Mutating a nanobody against a bacterial core-binding domain

The surface covered by the starting nanobody was a largely helical face of a bacterial core-binding (CB) domain-containing protein, with an aromatic patch beside a loop and several charged side chains. All structures and effects on binding reported here, however reasonable they look, were computed and not measured.

Target: MLTIRKVSSKIGSKLNKMGKRDVRSHRFIFWDRPSFRDMSSHDFRRYVEELRQKGRRDELARIVRRFVQWGSATEGVTLFRAEEIKEALEQIRRSSRSLQFCDPVRLRAWEKAAEYAKRFHRR

Starting nanobody: EVQLVESGGGLVQPGGSLRLSCVGSGRSINGMPVGWYRQAPGQEPEFLARIFALGETAYADSVKGRFTISRDLAKSTVYLQMDYLKPEDTAVYYCNAFDFAGFQVAWGQGTQVTVSS

This is the structural model for those sequences.
């Protein structure tokens, strides 16, 4: 039992650090949404959660895709659910236009971010 | 924690040239892949060019032969040389950089390029 807890504590510490980081990408990657430029990290997180709770799935999906293409995956871990990230990756891979904006290294990082998001939100 | 700053934009006549610069604030961008993008009003963003950590480059077909991405490691600066500019090149130009693992992305605020007679 001690061995299992010791191994998971390193991953848990990494996830705790991610949870404390401010979200900043929304201020730079939504050129068509100037109101996001002035949102605090807290307000943007609340906005995303409100979209999820109100069932505004299309708008949420557009936000997640924008982050996958242009934003930081570390921020996505705490903002988004694994399923939301995986759907965005599938949608991007189906679109050659969207895919040309995405470096393969970044796409692999977002695949890992989906796995981290699964663990982060179970906590 | 790197913040990017673009510079070198301005007004230029058709057929003219501009060189844009991208620098990191607070941390060097050396060793990071750096990309250039642009967006005109009412248009989707367009990828232009990228320079990778080891110096390889890639270009969008729309600018190949006219735009050149390069870097000066001593100045920790990435450049976009833009030649034979056309009115269609009018846009806000942005650079980004991402860390080795691709998890964190930094963006600048953009620099305006206007090509007009």
């Amino acid at each position: 039992m001690l061995t299992i807890r010791k191994v998971s504590s390193k991953i848990g510490s990494k996830l705790n650090k991610m949870g404390k980081r401010d979200v900043r990408s929304h201020r730079f990657i939504f050129w068509d949404r100037p109101s996001f430029r002035d949102m605090s990290s807290h307000d943007f997180r609340r906005y995303v959660e409100e979209l999820r709770q109100k069932g505004r799935r299309d708008e949420l999906a557009r936000i997640v895709r924008r982050f996958v293409q242009w934003g930081s995956a570390t921020e996505g871990v705490t903002l988004f659910r694994a399923e939301e990230i995986k759907e965005a990756l599938e949608q991007i891979r189906r679109s050659s236009r969207s895919l040309q904006f995405c470096d393969p290294v970044r796409l692999r990082a977002w695949e890992k971010a989906a796995e981290y998001a699964k663990r982060f939100h179970r906590r | 924690e790197v913040q990017l700053v673009e510079s070198g934009g301005g007004l230029v006549q058709p057929g003219g040239s501009l060189r844009l610069s991208c620098v990191g604030s607070g941390r060097s961008i050396n060793g990071m892949p750096v990309g250039w993008y642009r967006q005109a009003p009412g248009q989707e963003p367009e990828f232009l060019a990228r320079i990778f950590a080891l110096g390889e480059t890639a270009y969008a077909d729309s600018v190949k032969g006219r735009f050149t991405i390069s870097r000066d490691l001593a100045k920790s600066t990435v450049y976009l040389q833009m030649d034979y500019l056309k009115p269609e090149d009018t846009a806000v130009y942005y650079c980004n950089a991402f860390d080795f693992a691709g998890f964190q992305v930094a963006w600048g605020q953009g620099t305006q390029v206007t090509v007009s007679s």

Residues were numbered sequentially along each chain, not by an antibody scheme. Nanobody framework residues Tyr37, Gln39, Pro45, Tyr94 and Trp107 lay over the patch formed by target Phe28, Ile29, Trp31 and Trp70. The CDR3 loop ran along target Gly71 to Thr74 and the helix bearing Arg106. Each mutant was built from the best design so far, called the reference, and compared with it. All mutations were in the nanobody.

Val105→Ser, in CDR3, came out behind in the prediction. Valine had packed against target Gly71 and Arg106, with a backbone hydrogen bond to Ser72. The mutant had no reliable pose, perhaps because small, polar serine could not fill that space.

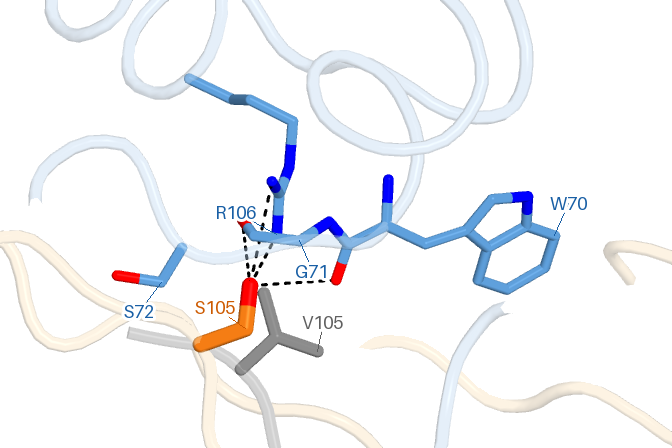
Val105→Ser near target Gly71, Ser72 and Arg106, with the old side chain gray, the new one orange and target residues blue. Throughout, dashed lines are the polar contacts of just the one model drawn; the text follows the consensus of the predictions, so the two can differ.

Ser28→Thr, in CDR1, gave a large predicted loss. The serine had made no steady target contact, so the contacts did not explain why the mutant could not be placed confidently.

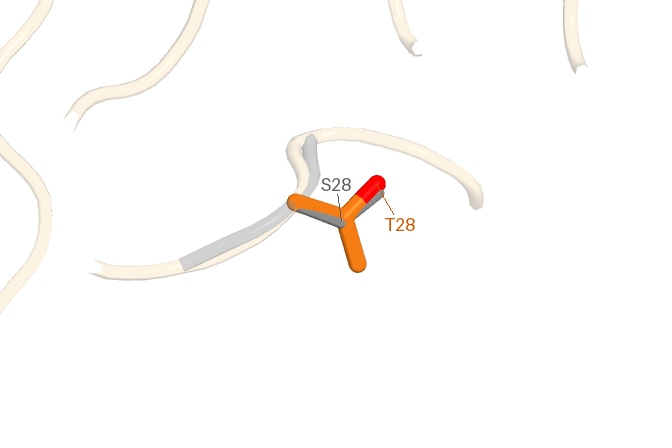
Ser28→Thr laid onto the earlier pose, with no target residue close enough to draw.

For Arg50→Tyr, in CDR2, the predicted effect was strongly negative. Arginine had only grazed target Phe101 and Asp103, yet no dependable pose remained. Its positive charge may have suited the nearby aspartate.

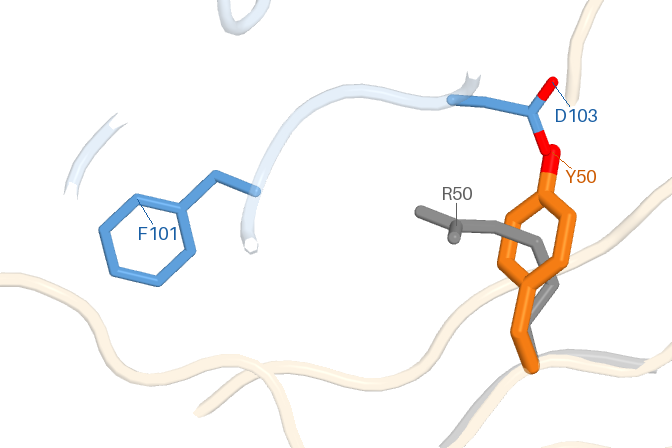
Arg50→Tyr laid onto the earlier pose, near target Phe101 and Asp103.

With Gln104→Leu, in CDR3, predicted binding was greatly reduced. Glutamine had brushed target Arg21, Ser72 and Thr74. Leucine, which left the pose uncertain, may have been a poor match for these polar neighbours.

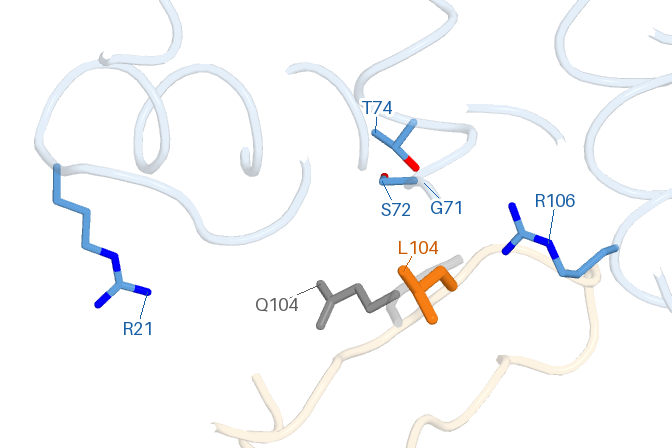
Gln104→Leu near target Arg21, Ser72 and Thr74.

Phe98→Arg, in CDR3, gave a predicted gain. Phenylalanine had rested against target Asp103 and Arg106. Arginine kept those contacts, reached target Val105 and formed a salt bridge with Asp103, apparently supplying both length and a complementary charge. This mutant became the reference.

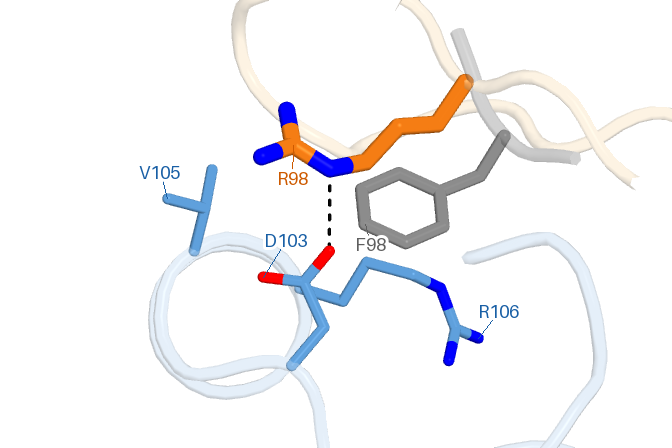
Phe98→Arg with target Asp103, Val105 and Arg106.

Leu54→Lys + Ala101→Glu, in CDR2 and CDR3, came out ahead in the prediction. Neither residue at 54 steadily touched the target, and glutamate, like alanine, only skimmed target Val105 and Ala109. The contacts offered no explanation, and neither mutation could be credited alone. Both were carried into the new reference.

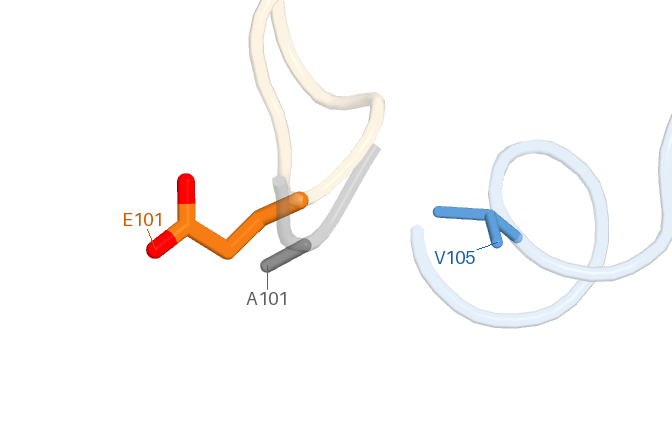
Ala101→Glu near target Val105.

Asp99→Arg + Val105→Ser, both in CDR3, brought a large predicted loss. The aspartate's salt bridge to target Lys14 disappeared, as did the valine's contacts. The pose shifted, breaking the backbone hydrogen bonds from nanobody Phe103 to target Ala73 and Thr74. Arginine might have repelled Lys14, but the serine had already been unfavorable alone.

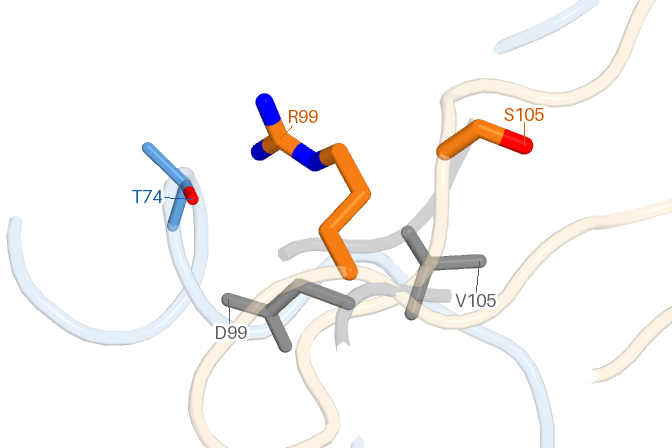
Asp99→Arg + Val105→Ser near target Thr74, with the old binder laid onto the new pose.

After Ala53→Pro + Phe103→Leu, in CDR2 and CDR3, predicted binding was essentially unchanged. Position 53 stayed clear of the target. Leucine kept the backbone bonds to target Ala73 and Thr74 and the packing on Ala109, but traded Lys112 for Lys10, Ile11 and Lys14. Nanobody Glu101 also gained a salt bridge to target Lys10. The exchanges seemed to balance, and the reference was retained.

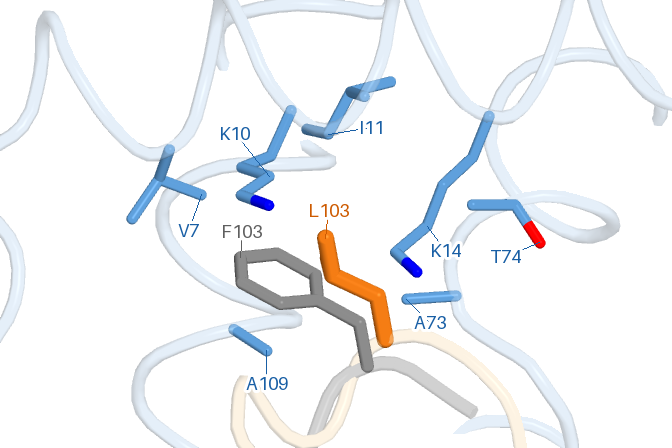
Phe103→Leu among target Lys10, Ile11, Lys14, Ala73, Thr74 and Ala109.

Gly102→Thr, in CDR3, fell far behind in the prediction. Glycine had lightly touched target Val105, Arg106 and Ala109, and the mutant lacked a trustworthy pose. A side chain may have crowded the helix or disfavored a bend that glycine allowed.

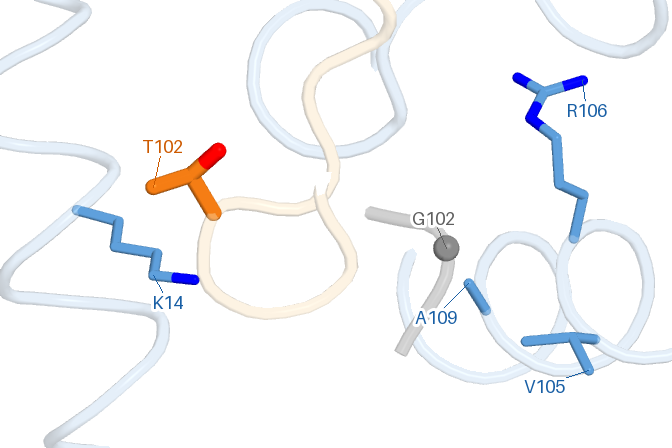
Gly102→Thr laid onto the earlier pose, near target Val105, Arg106 and Ala109.

The predicted effect of Arg98→Lys was strongly negative. Lysine preserved the salt bridge to target Asp103 and the packing on Arg106, but missed target Val105, while nanobody Val105 lost contact with Arg106. Charge alone seemed insufficient without arginine's reach and broad, flat tip.

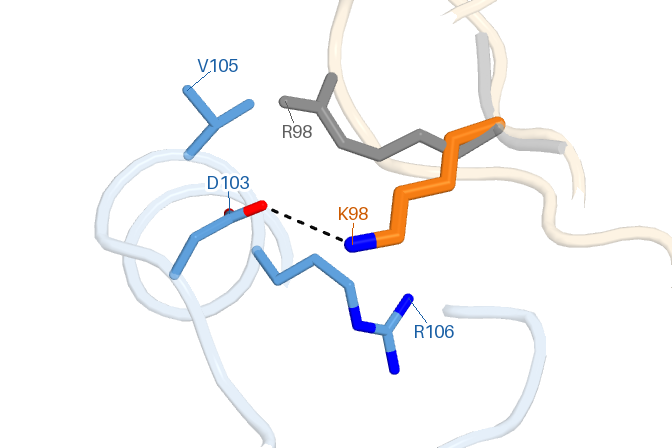
Arg98→Lys with target Asp103, Val105 and Arg106.

Arg50→Ser greatly reduced predicted binding. Arginine's slight contact with target Asp103 gave way to an unreliable pose. Small and bulky replacements had now fared alike, suggesting a role for the charge or for support of the nanobody's own loops.

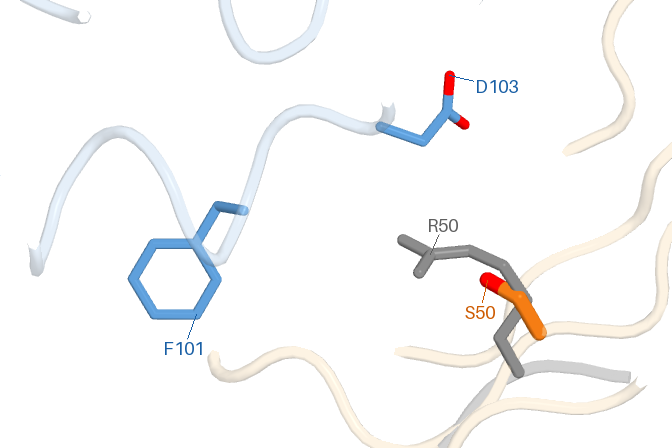
Arg50→Ser near target Phe101 and Asp103.

Arg98→Ile + Phe103→Leu produced a large predicted loss. Isoleucine still touched target Asp103 and Arg106, but gave up the salt bridge and target Val105. Leucine kept its backbone bonds and packed on target Ile11 and Ala109. Since leucine had been tolerated in another pair, isoleucine was the likelier cause, though it was not tested alone.

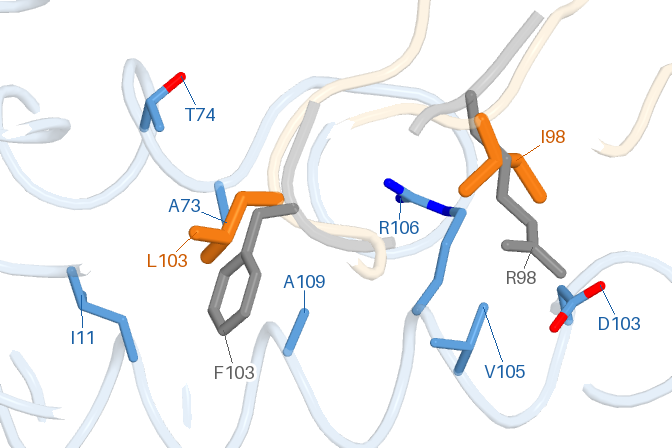
Arg98→Ile + Phe103→Leu with target Ile11, Ala73, Thr74, Asp103 and Arg106.

With Val105→Asp, the predicted effect was sharply negative. No convincing pose remained, despite the possibility of pairing with target Arg106. The space against target Gly71 and Arg106 appeared to need nonpolar packing more than an opposite charge.

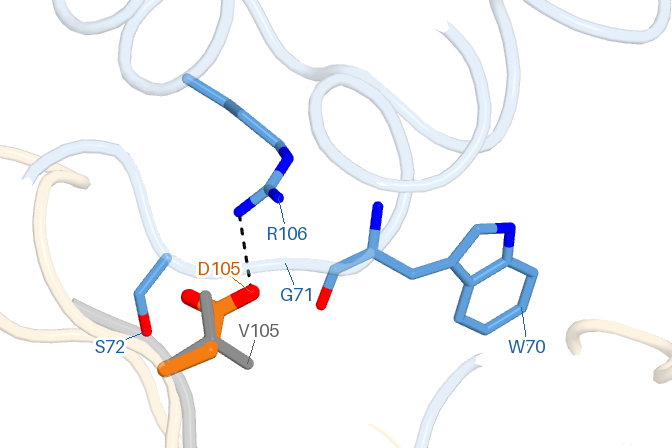
Val105→Asp near target Gly71, Ser72 and Arg106.

Arg50→Tyr + Gly102→Ala came out far behind in the prediction. Both original residues had made only glancing contacts, and the mutant could not be positioned reliably. Tyrosine had done similar damage alone, so little could be concluded about alanine.

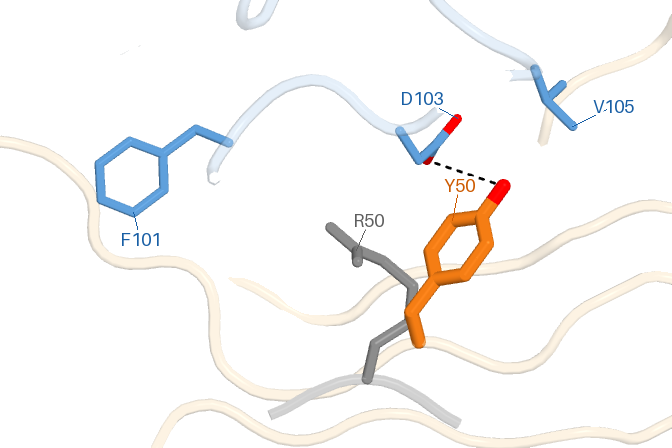
Arg50→Tyr near target Phe101, Asp103 and Val105.

For Val105→Ala, predicted binding was much reduced. The backbone bond to target Ser72 survived, but packing on Gly71 and Arg106 vanished, and a new salt bridge from nanobody Glu101 to target Lys14 did not compensate. Valine's branched bulk seemed to matter, beyond being nonpolar.

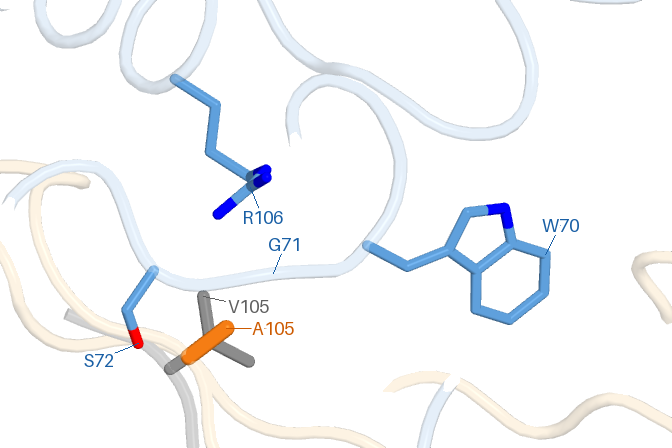
Val105→Ala near target Gly71, Ser72 and Arg106.

Phe103→Met resulted in a predicted loss. Methionine kept the backbone bonds and packed on target Ala73, Thr74, Ala109 and Tyr116, but left Lys112. Leucine had also left Lys112 without a net penalty, so that contact was not a sufficient explanation; methionine's flexibility may have carried a cost.

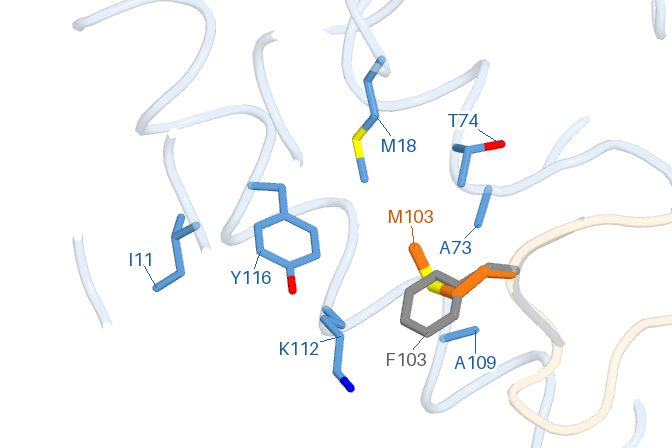
Phe103→Met among target Ala73, Thr74, Ala109, Lys112 and Tyr116.

The predicted effect of Gly102→Trp was heavily negative. Where glycine had skimmed target Val105, Arg106 and Ala109, the large ring left no credible pose. As with threonine, limited room or backbone strain was a plausible cause.

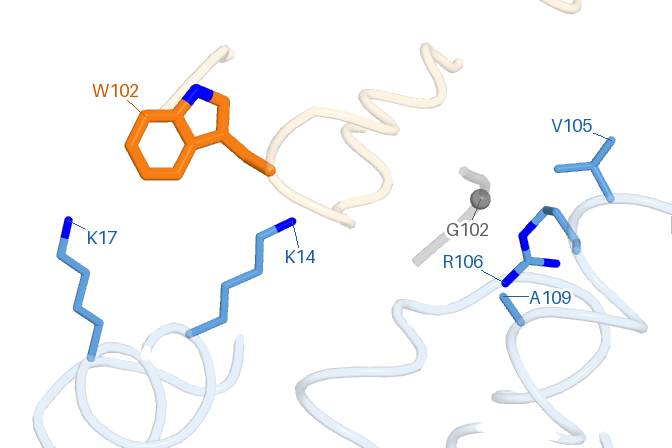
Gly102→Trp laid onto the earlier pose, near target Lys14, Val105, Arg106 and Ala109.

Ser28→Thr + Gln104→Glu came out behind in the prediction. Position 28 remained away from the target. Glutamate replaced glutamine's packing on target Thr74 with hydrogen bonds to Ser72 and Thr74. However, nanobody Phe103 lost its backbone bond to Thr74, and nanobody Val105 lost its hold on Gly71 and Ser72. The new bonds may have displaced the loop, though the threonine could also have contributed.

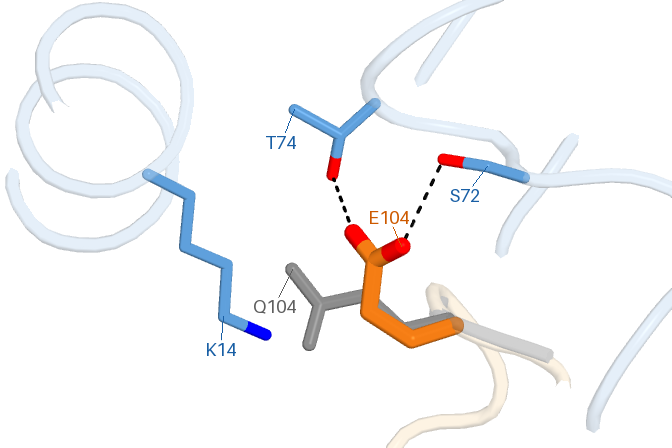
Gln104→Glu with target Lys14, Ser72 and Thr74.

Gln104→Asp gave a large predicted loss. Aspartate added a salt bridge to target Lys14 and a hydrogen bond to Thr74. Yet the backbone bond from nanobody Phe103 to Thr74 again broke, and nanobody Val105 left target Arg106. The new side-chain bonds apparently came at the expense of the loop's fit.

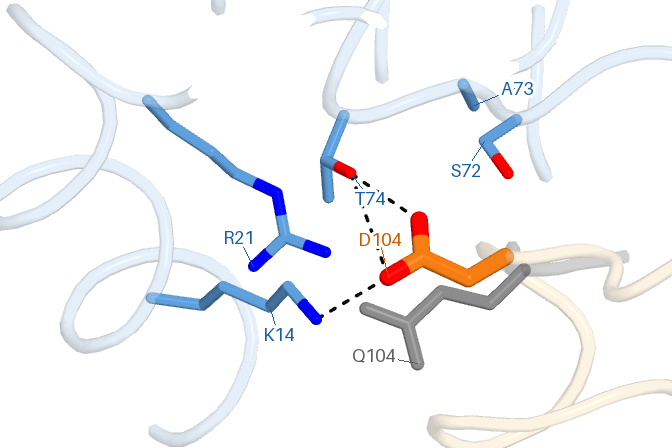
Gln104→Asp with target Lys14, Ser72 and Thr74.

The best design overall carried Leu54→Lys + Phe98→Arg + Ala101→Glu. It came out far ahead of the start in the prediction, although its modelled interface was only moderately confident.

Final nanobody: EVQLVESGGGLVQPGGSLRLSCVGSGRSINGMPVGWYRQAPGQEPEFLARIFAKGETAYADSVKGRFTISRDLAKSTVYLQMDYLKPEDTAVYYCNARDFEGFQVAWGQGTQVTVSS

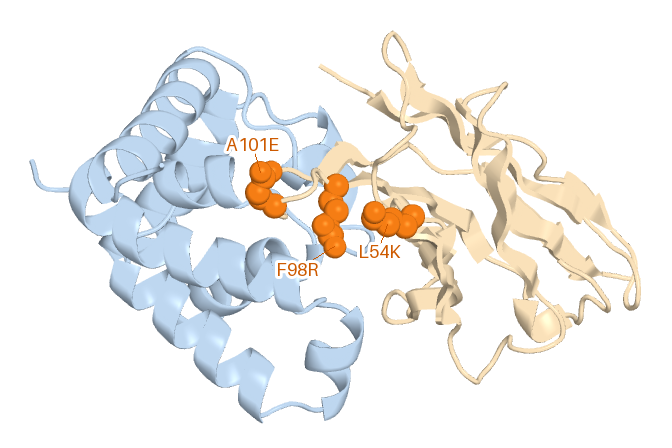
The final complex, with the target pale blue, the binder pale orange and side chains that differ from the start as orange spheres.

The predictions favored a binder that covered the aromatic patch and held CDR3 closely against the target's Gly71 to Thr74 stretch. Nanobody Trp107 packed on target Phe28, Ile29, Trp31 and Trp70, joined at the patch by Tyr37, Gln39, Pro45, Tyr94 and Gln109, though none of these was varied. In CDR3, the preferred residues were arginine at 98 against target Asp103, Val105 and Arg106, aspartate at 99 facing target Lys14, glycine at 102, neutral glutamine at 104 and branched, nonpolar valine at 105. Position 103 suited phenylalanine, or possibly leucine, with its backbone bonded to target Ala73 and Thr74. Lys54 and Glu101 were supported only as a pair.

The predictions argued against shrinking or charging nanobody Val105, enlarging Gly102, swapping Arg98 even for lysine, or replacing Arg50 or Ser28 despite their scant contact. They also disfavored acidic residues at 104, whose added polar bonds came with weaker backbone pairing between CDR3 and the target.